# Substitutions in an antibody against an Alistipes HAD hydrolase-like protein

Target, a HAD hydrolase-like protein from Alistipes: MNQGVGNKILETLPQRIDRQHVLFFDMDGTLIDTNYANYLSYTQAIQQVLKTESDISYAPDIRFTRMHLKKIFPSLEKAEYEKIIQLKNNFYTEQLSKTELNVAIVQILKKYSKTNTTVLVTNCREDRAVLTLRYHGLFNDFDHKFYRNQYNKYEYALASLRMSPASVFVFENEKTEIENAVSAGIPCENIIYVTP

Starting antibody Fv, with VH and VL each numbered sequentially: VH: EVQLVESGGGLVQPGGSLRLSCAASGFTFSYAMMDWVRQAPGKGLEWVADVFLALNKKIYNQRFKGRFTLSVDRSKNTLYLQMNSLRAEDTAVYYCARESSNYPGIDYWGQGTLVTVSS VL: DIQMTQSPSSLSASVGDRVTITCKASQDVRRALAWYQQKPGKAPKLLIYSASYLQTGVPSRFSGSGSGTDFTLTISSLQPEDFATYYCQQDSNGLSTFGQGTKVEIK

Co-folded model of the target and the binder:
């Protein structure tokens, strides 16, 4: 893991964060690298439903998605698609040991959970997020948790907690979600882009 | 509507055993974090044990290690507390409880079942 | 074990009074502190989670504050239905512990 990113962030944060600030953390790719476990879960499910070995290579910088599945297998029947998704979700539990903490960002979470409100803000399903956080012992480091919903996750969390966007710092690894944080009114300077 | 219904309490002699049941409904049991908490008459709350059902990970209060064990019947959404070698000080109301998935804390409690250990 | 000590053990107050209950942890528990209300013959009910956040349906006269080792539950204007025993709980280390309780009696 890249410890240099975490050290730089830690050195500058005390000058920028006071006790009134709230810290929003994304999970997948920010706190925990789940991409390999997700990939293995999909390839296991595909192999079981379609009785074929997939020729899908792992790419650590690309998350395997449901859209990716449909692009690779455009002729999937609805029943096959639904079964693959069901089995992929079941296989994820078996792949938890393949998930890895981003130590630098976890250290920031642990440090500031002592003095600041910490909030999980993820597009992940509740069951998968809870499972992953409890496996890694991170569940109790958050005062609030927001899971997948139909809204911009940052707008939803801000409204639910009645928080000013100016009081929030965001840790996020996906550029589209950084754009959603800006759209929610969070100052660009308060958004910490987490890179691999 | 989350519901937790305890049963199996009653009168038992010192050295005896009881198994408490907690029937759960109204939520997804298989990834819940479930607790047993007890309260002796006129006394405060005492945490007994918990289990994270998705990983079958059980943690016990050291005071009860070796005497109390958790087990689960997933087909019935039921958590059990097996209590052995019971002593007079184990007399209490035993509550089944569920922890929130959105914040730390027990957001639902059962009504409790009374265990009385007496000759 | 992390010990949780509540003060006072009991108190009497009039309707409308401001009531303050404190909870001290023997070790730093960060913000992993909950408050529960228990009425006679009933199961406990969650009031406050993460030191300061109200559970859904809890009246706004209840508030919580603190972090680390010192925590406070406040009832800004005591109502007759607030007669109860109040408990704090920490779960910062996976080994949950409760305070001994504070009984609030209404004159």

All structures and changes in binding described here are computational predictions, not measurements.

## 1. VH F52Y and VH Y103D

Combining VH F52Y and Y103D makes predicted binding far weaker than in the starting design, our first baseline. F52, in CDR-H2, rests against V130, L131 and R134 on a target helix, while Y103, in CDR-H3, only grazes the target's D143 and K145.

The variant cannot be placed reliably on the target, so there are no new contacts to read. A hydroxyl might crowd position 52, or a carboxylate at 103 might be repelled by D143, but the pair cannot separate these possibilities. Neither substitution is kept.

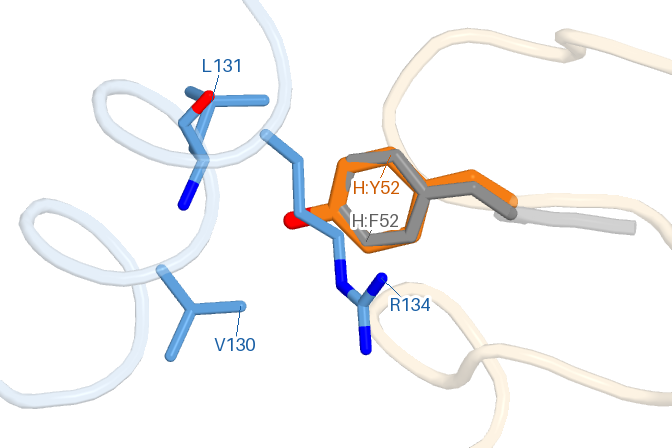
VH F52Y beside target V130, L131 and R134, with the old side chain in gray, the new one in orange and target residues in blue. These views use one predicted model apiece and draw its polar contacts as dashes; a bond that most other predictions lack is treated as absent in the text.

## 2. VH Y31N and VL Y53S

With VH Y31N and VL Y53S, predicted affinity is higher. In CDR-H1, Y31 lies against the target's acidic E126 and D127, and the smaller asparagine reaches only D127. In CDR-L2, Y53 hydrogen-bonds to target T117 and leans on H144, whereas serine just brushes H144.

The contacts do not explain the gain, since both positions touch less than before. Perhaps removing a bulky ring lets the rest of the interface settle. Both substitutions enter the baseline.

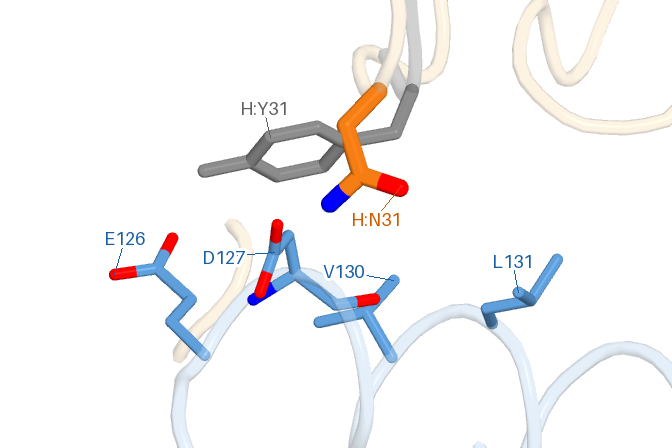
VH Y31N with target E126, D127, V130 and L131.

## 3. VH S101Y

VH S101Y on its own comes out far behind in the prediction. This CDR-H3 serine sits against target E126 and hydrogen-bonds to it, while its backbone bonds to target Y147. With tyrosine, no dependable complex emerges.

Tyrosine also has a hydroxyl, but carries it much farther from the backbone on a rigid ring. The likely reading is that this spot is too tight for it. The baseline keeps S101.

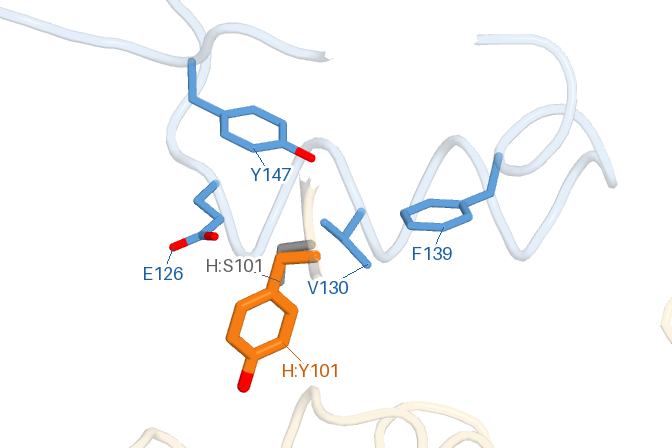
VH S101Y with target E126, V130, F139 and Y147.

## 4. VH F52P and VH L55V

Predicted binding is much weaker with VH F52P and L55V. In the baseline, these CDR-H2 residues cover a largely nonpolar stretch of target helix: F52 meets V130, L131 and R134, and L55 meets L131 and Y135.

The variant's position on the target is uncertain. Both replacements have less reach, and proline also restricts the backbone, so the loop may no longer cover the helix. The pair is dropped.

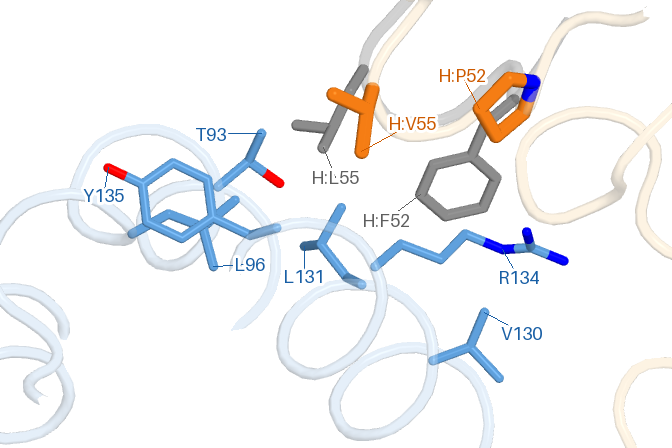
VH L55V and F52P with target T93, L96, V130, L131, R134 and Y135.

## 5. VH S100E and VH N102W

The variant carrying VH S100E and N102W has far lower predicted affinity. Both sites lie in CDR-H3. S100 makes glancing contact with target F139, and N102 hydrogen-bonds to the backbone of K145 on a target strand, through both its own backbone and its side chain.

No convincing bound arrangement is found. Glutamate could bring a charge into nonpolar surroundings, or tryptophan could be too large to preserve the backbone pairing. The baseline is unchanged.

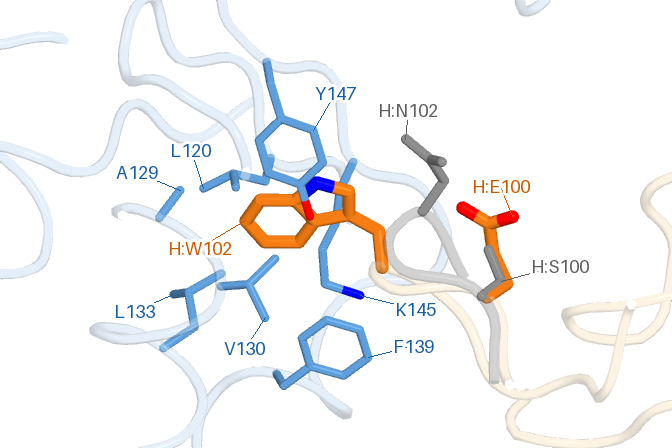
VH N102W and S100E, laid onto the earlier design's pose, with target L120, A129, V130, L133, F139, K145 and Y147.

## 6. VH M33A and VH F52Y

Pairing VH M33A with F52Y leaves predicted binding about the same. M33, in CDR-H1, lies against target R134, which alanine scarcely reaches. Y52 keeps the phenylalanine's contacts with V130, L131 and R134 and adds a hydrogen bond to the L131 backbone. Elsewhere, the bond from the VL D91 backbone to target N140 disappears.

Gains and losses may cancel. Tyrosine can evidently fit at 52 here, which suggests either that Y103D caused the trouble in variant 1 or that A33 makes room for the hydroxyl. Neither substitution is carried forward.

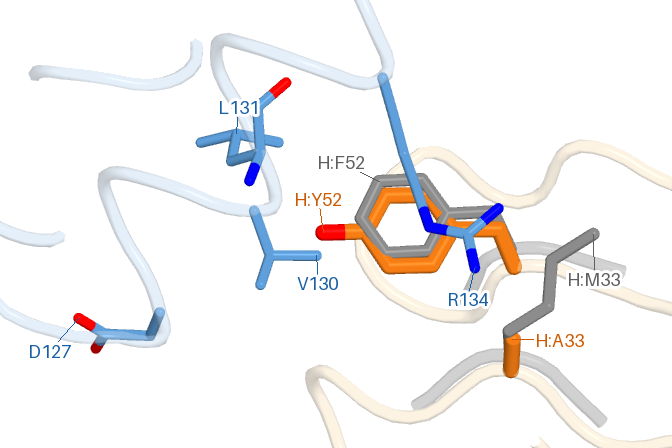
VH F52Y and M33A with target D127, V130, L131 and R134.

## 7. VH M33F and VL N93S

VH M33F with VL N93S comes out behind in the prediction. Phenylalanine touches target R134 just as methionine does, and VL position 93, in CDR-L3, has no lasting target contact as either asparagine or serine.

The contacts therefore offer no explanation. A rigid ring may suit the space beside R134 less well than flexible methionine, though an indirect effect of N93S is also possible. The baseline stands.

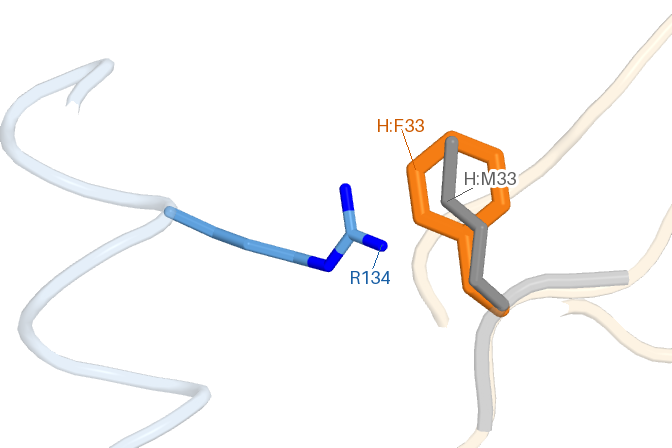
VH M33F with target R134.

## 8. VH N31S

Predicted affinity is essentially unchanged by VH N31S. Asparagine rests against target D127, and the shorter serine hardly touches it. Because this substitution is made alone, it suggests that the D127 contact contributes little and that either small polar residue will serve. N31 stays.

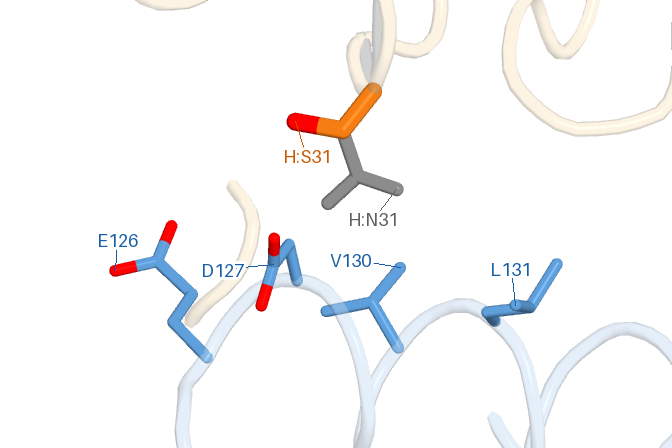
VH N31S with target E126, D127, V130 and L131.

## 9. VH S101D and VL R31Y

Together, VH S101D and VL R31Y make predicted binding far weaker. In the baseline, S101 hydrogen-bonds to target E126, and R31, in CDR-L1, forms a salt bridge with target D143.

The variant has no well-defined docking position. Both changes look electrostatically unfavorable, since aspartate would face the like-charged E126 and tyrosine cannot balance the charge of D143. Either could be responsible, and both are discarded.

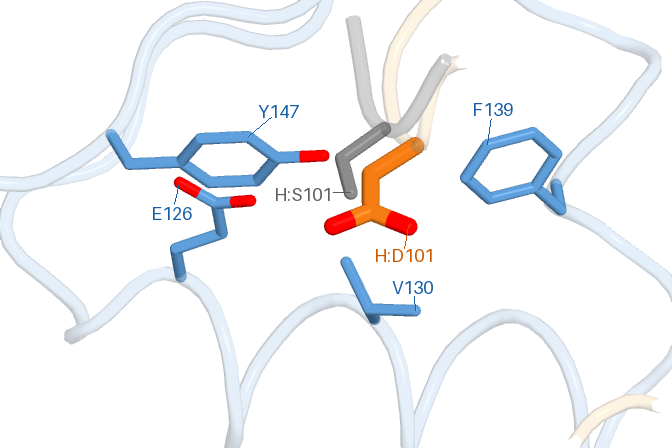
VH S101D, laid onto the earlier design's pose, with target E126, V130, F139 and Y147.

## 10. VH A54P and VH N102F

VH A54P and N102F come out ahead in the prediction. At position 54, in CDR-H2, proline skims target T93 and L131 much as alanine does. F102 gives up asparagine's side-chain hydrogen bond to K145, but preserves the backbone pairing and now lies against target Y147. The contact between VH N31 and D127 is lost.

Contact between aromatic side chains is a plausible source of the gain, although proline may help by stiffening its loop. Position 102 can clearly hold a ring, so variant 5 may reflect tryptophan's greater size or the accompanying S100E. Both substitutions join the baseline.

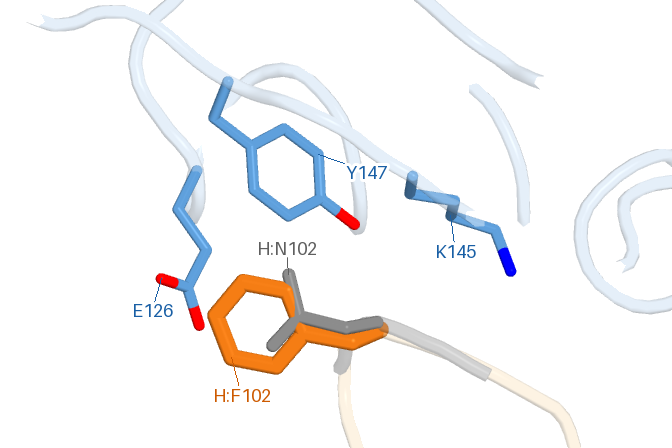
VH N102F with target E126, K145 and Y147.

## 11. VL R30K

VL R30K makes no appreciable difference to predicted binding. Like arginine, lysine at this CDR-L1 position lies against target S113 and K114 and forms a salt bridge with D141. It also comes near the like-charged target K110, without an evident net cost. A long, positive side chain seems to be sufficient here. The baseline retains R30.

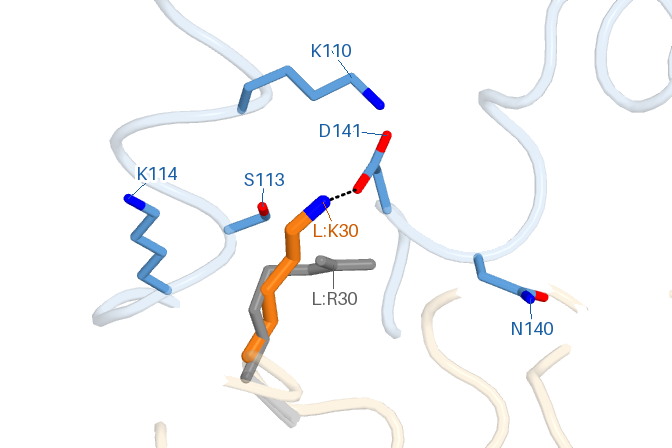
VL R30K with target K110, S113, K114, N140 and D141.

## 12. VL A32V

Predicted binding is stronger with VL A32V. Alanine at this CDR-L1 position makes no persistent contact with the target, whereas valine reaches N140. The added methyl groups probably fill a small gap, showing how a nonpolar side chain can fit usefully against a polar neighbor. The gain belongs to this substitution alone, and V32 becomes part of the baseline.

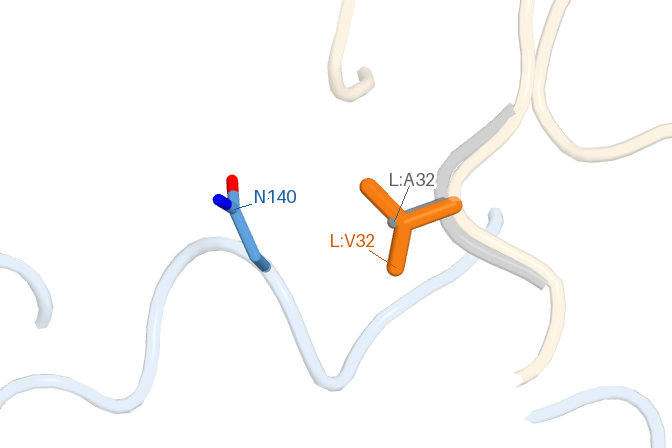
VL A32V with target N140.

## 13. VL D28S and VL S50I

With VL D28S and S50I, predicted affinity is much lower. D28, in CDR-L1, only grazes target K114 in the current baseline, and serine loses even that. S50, in CDR-L2, hydrogen-bonds to the backbone of target D143. Isoleucine still touches D143 but has no hydroxyl to make the bond.

Nearby, VL S53 loses the hydrogen bond it makes to H144 in the baseline, and the backbone pairing between VH F102 and K145 gives way to a different hydrogen bond. This suggests that a bulkier residue at 50 disturbs the fit along the strand, although losing the D28 charge may contribute. Neither change is kept.

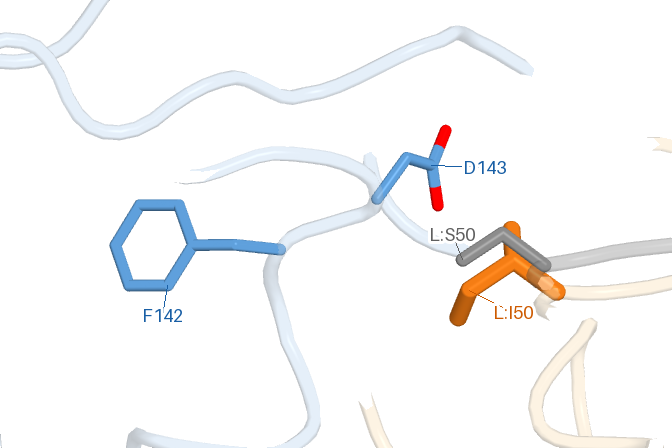
VL S50I with target F142 and D143.

## 14. VL R31Y and VL Y49W

VL R31Y combined with Y49W falls far behind in the prediction. R31 supplies the salt bridge to target D143, and the framework residue Y49 sits against target H144.

The modelled complex is too uncertain to show new contacts. R31Y also appears in variant 9, which makes the missing positive charge a suspect, but the larger tryptophan could crowd H144 as well. The baseline remains as it is.

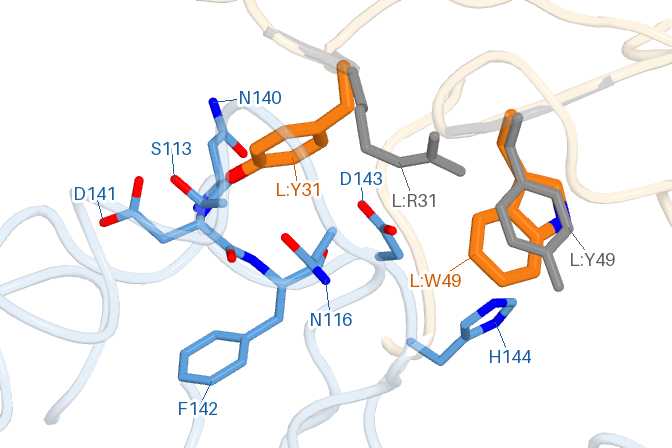
VL R31Y and Y49W, laid onto the earlier design's pose, with target S113, N116, N140, D141, F142, D143 and H144.

## 15. VH N31Y and VL S53T

Predicted binding is weaker with VH N31Y and VL S53T. The restored tyrosine lies against target D127 and hydrogen-bonds to it, where asparagine makes only slight contact. Threonine touches target H144 but lacks the serine's hydrogen bond.

Losing the H144 bond may outweigh the new contact, or tyrosine may carry a cost of its own. As in variant 2, the smaller pair is favored, with no way to divide the credit. N31 and S53 stay.

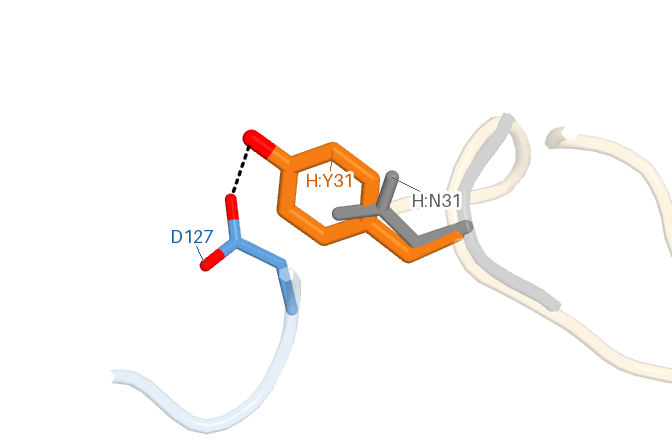
VH N31Y with target D127.

## 16. VH M33L and VL R30I

VH M33L and VL R30I give far lower predicted affinity. M33 normally rests against target R134, while R30 touches K114 and forms a salt bridge with D141. Neither replacement holds a stable target contact. The antibody shifts on the target, and VH E99 loses its salt bridge with R134.

Since lysine is tolerated at VL 30, removing the charge is a reasonable suspect. Branched leucine may also fit poorly at VH 33. Both substitutions are set aside.

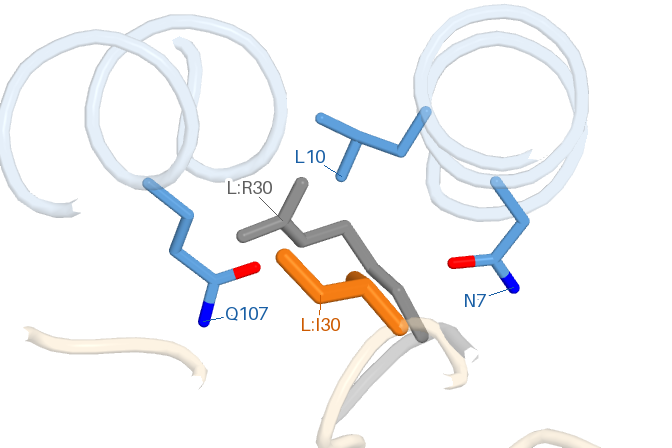
VL R30I, with the old binder laid onto the new pose, near target N7, L10 and Q107.

## 17. VH S101V and VL R31H

The prediction puts VH S101V with VL R31H far behind. Valine keeps the backbone bond to target Y147 and touches E126 and V130, but cannot hydrogen-bond to E126. Histidine bonds to the target's S113 backbone and lies against T115, leaving D143 without its salt bridge. VL R30 gains a bond to the N140 backbone, while VL V32 loses contact with that residue.

The new contacts apparently cannot compensate for leaving the acidic E126 and D143 without these partners. The pair is not adopted.

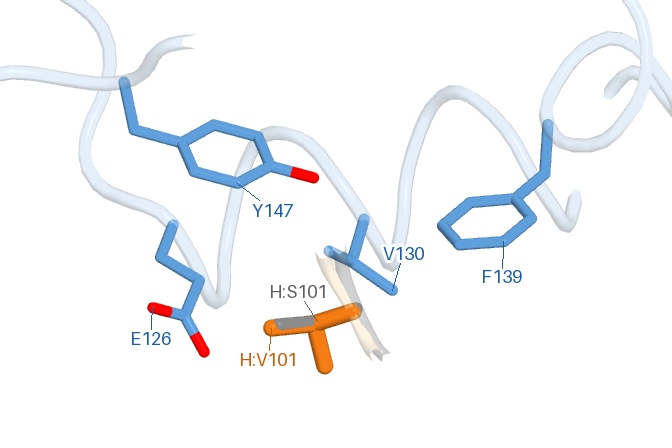
VH S101V with target E126, V130, F139 and Y147.

## The resulting design

The best design is variant 12, which carries VH Y31N, A54P and N102F together with VL A32V and Y53S. Its predicted binding is far stronger than that of the starting antibody, and its interface is modelled with confidence.

Final sequence: VH: EVQLVESGGGLVQPGGSLRLSCAASGFTFSNAMMDWVRQAPGKGLEWVADVFLPLNKKIYNQRFKGRFTLSVDRSKNTLYLQMNSLRAEDTAVYYCARESSFYPGIDYWGQGTLVTVSS VL: DIQMTQSPSSLSASVGDRVTITCKASQDVRRVLAWYQQKPGKAPKLLIYSASSLQTGVPSRFSGSGSGTDFTLTISSLQPEDFATYYCQQDSNGLSTFGQGTKVEIK

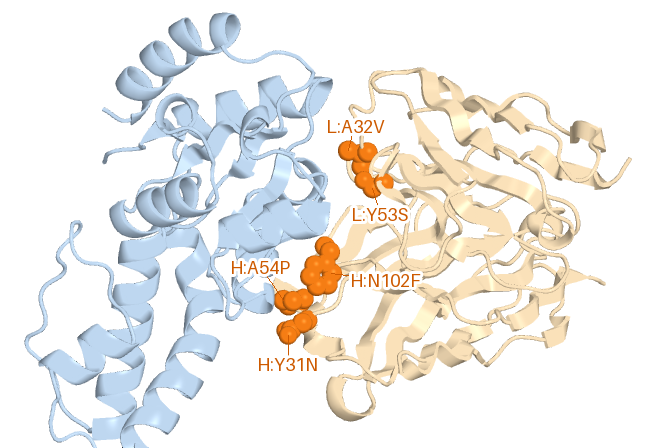
The whole final complex, with the target in pale blue, the binder in pale orange and side chains that differ from the start as orange spheres.

## What this target wants from a binder

On the target helix bearing V130, L131, R134 and Y135, the predictions favor nonpolar cover from VH M33, F52 and L55, with acidic VH E99 pairing with R134. Tyrosine can fit at 52, at least alongside A33.

The target's acidic residues appear to want specific partners: a small hydrogen-bond donor at VH 101 for E126, arginine or lysine at VL 30 for D141, and arginine at VL 31 for D143. From D143 to Y147, the favored arrangement has serines at VL 50 and 53, VL Y49 against H144, and VH F102 pairing its backbone with K145 while its ring meets Y147. Target N140 is met by VL V32, VH P104 and the VL D91 backbone. At VH 31, a small polar residue suffices.

The predictions argue against bulk at VH 101, shortening VH 52 and 55 together, removing the positive charges at VL 30 and 31, and replacing the hydrogen-bonding serines with nonpolar residues. Most of this evidence comes from paired substitutions, so the firmest individual lessons are that valine is favored over alanine at VL 32 and serine over tyrosine at VH 101.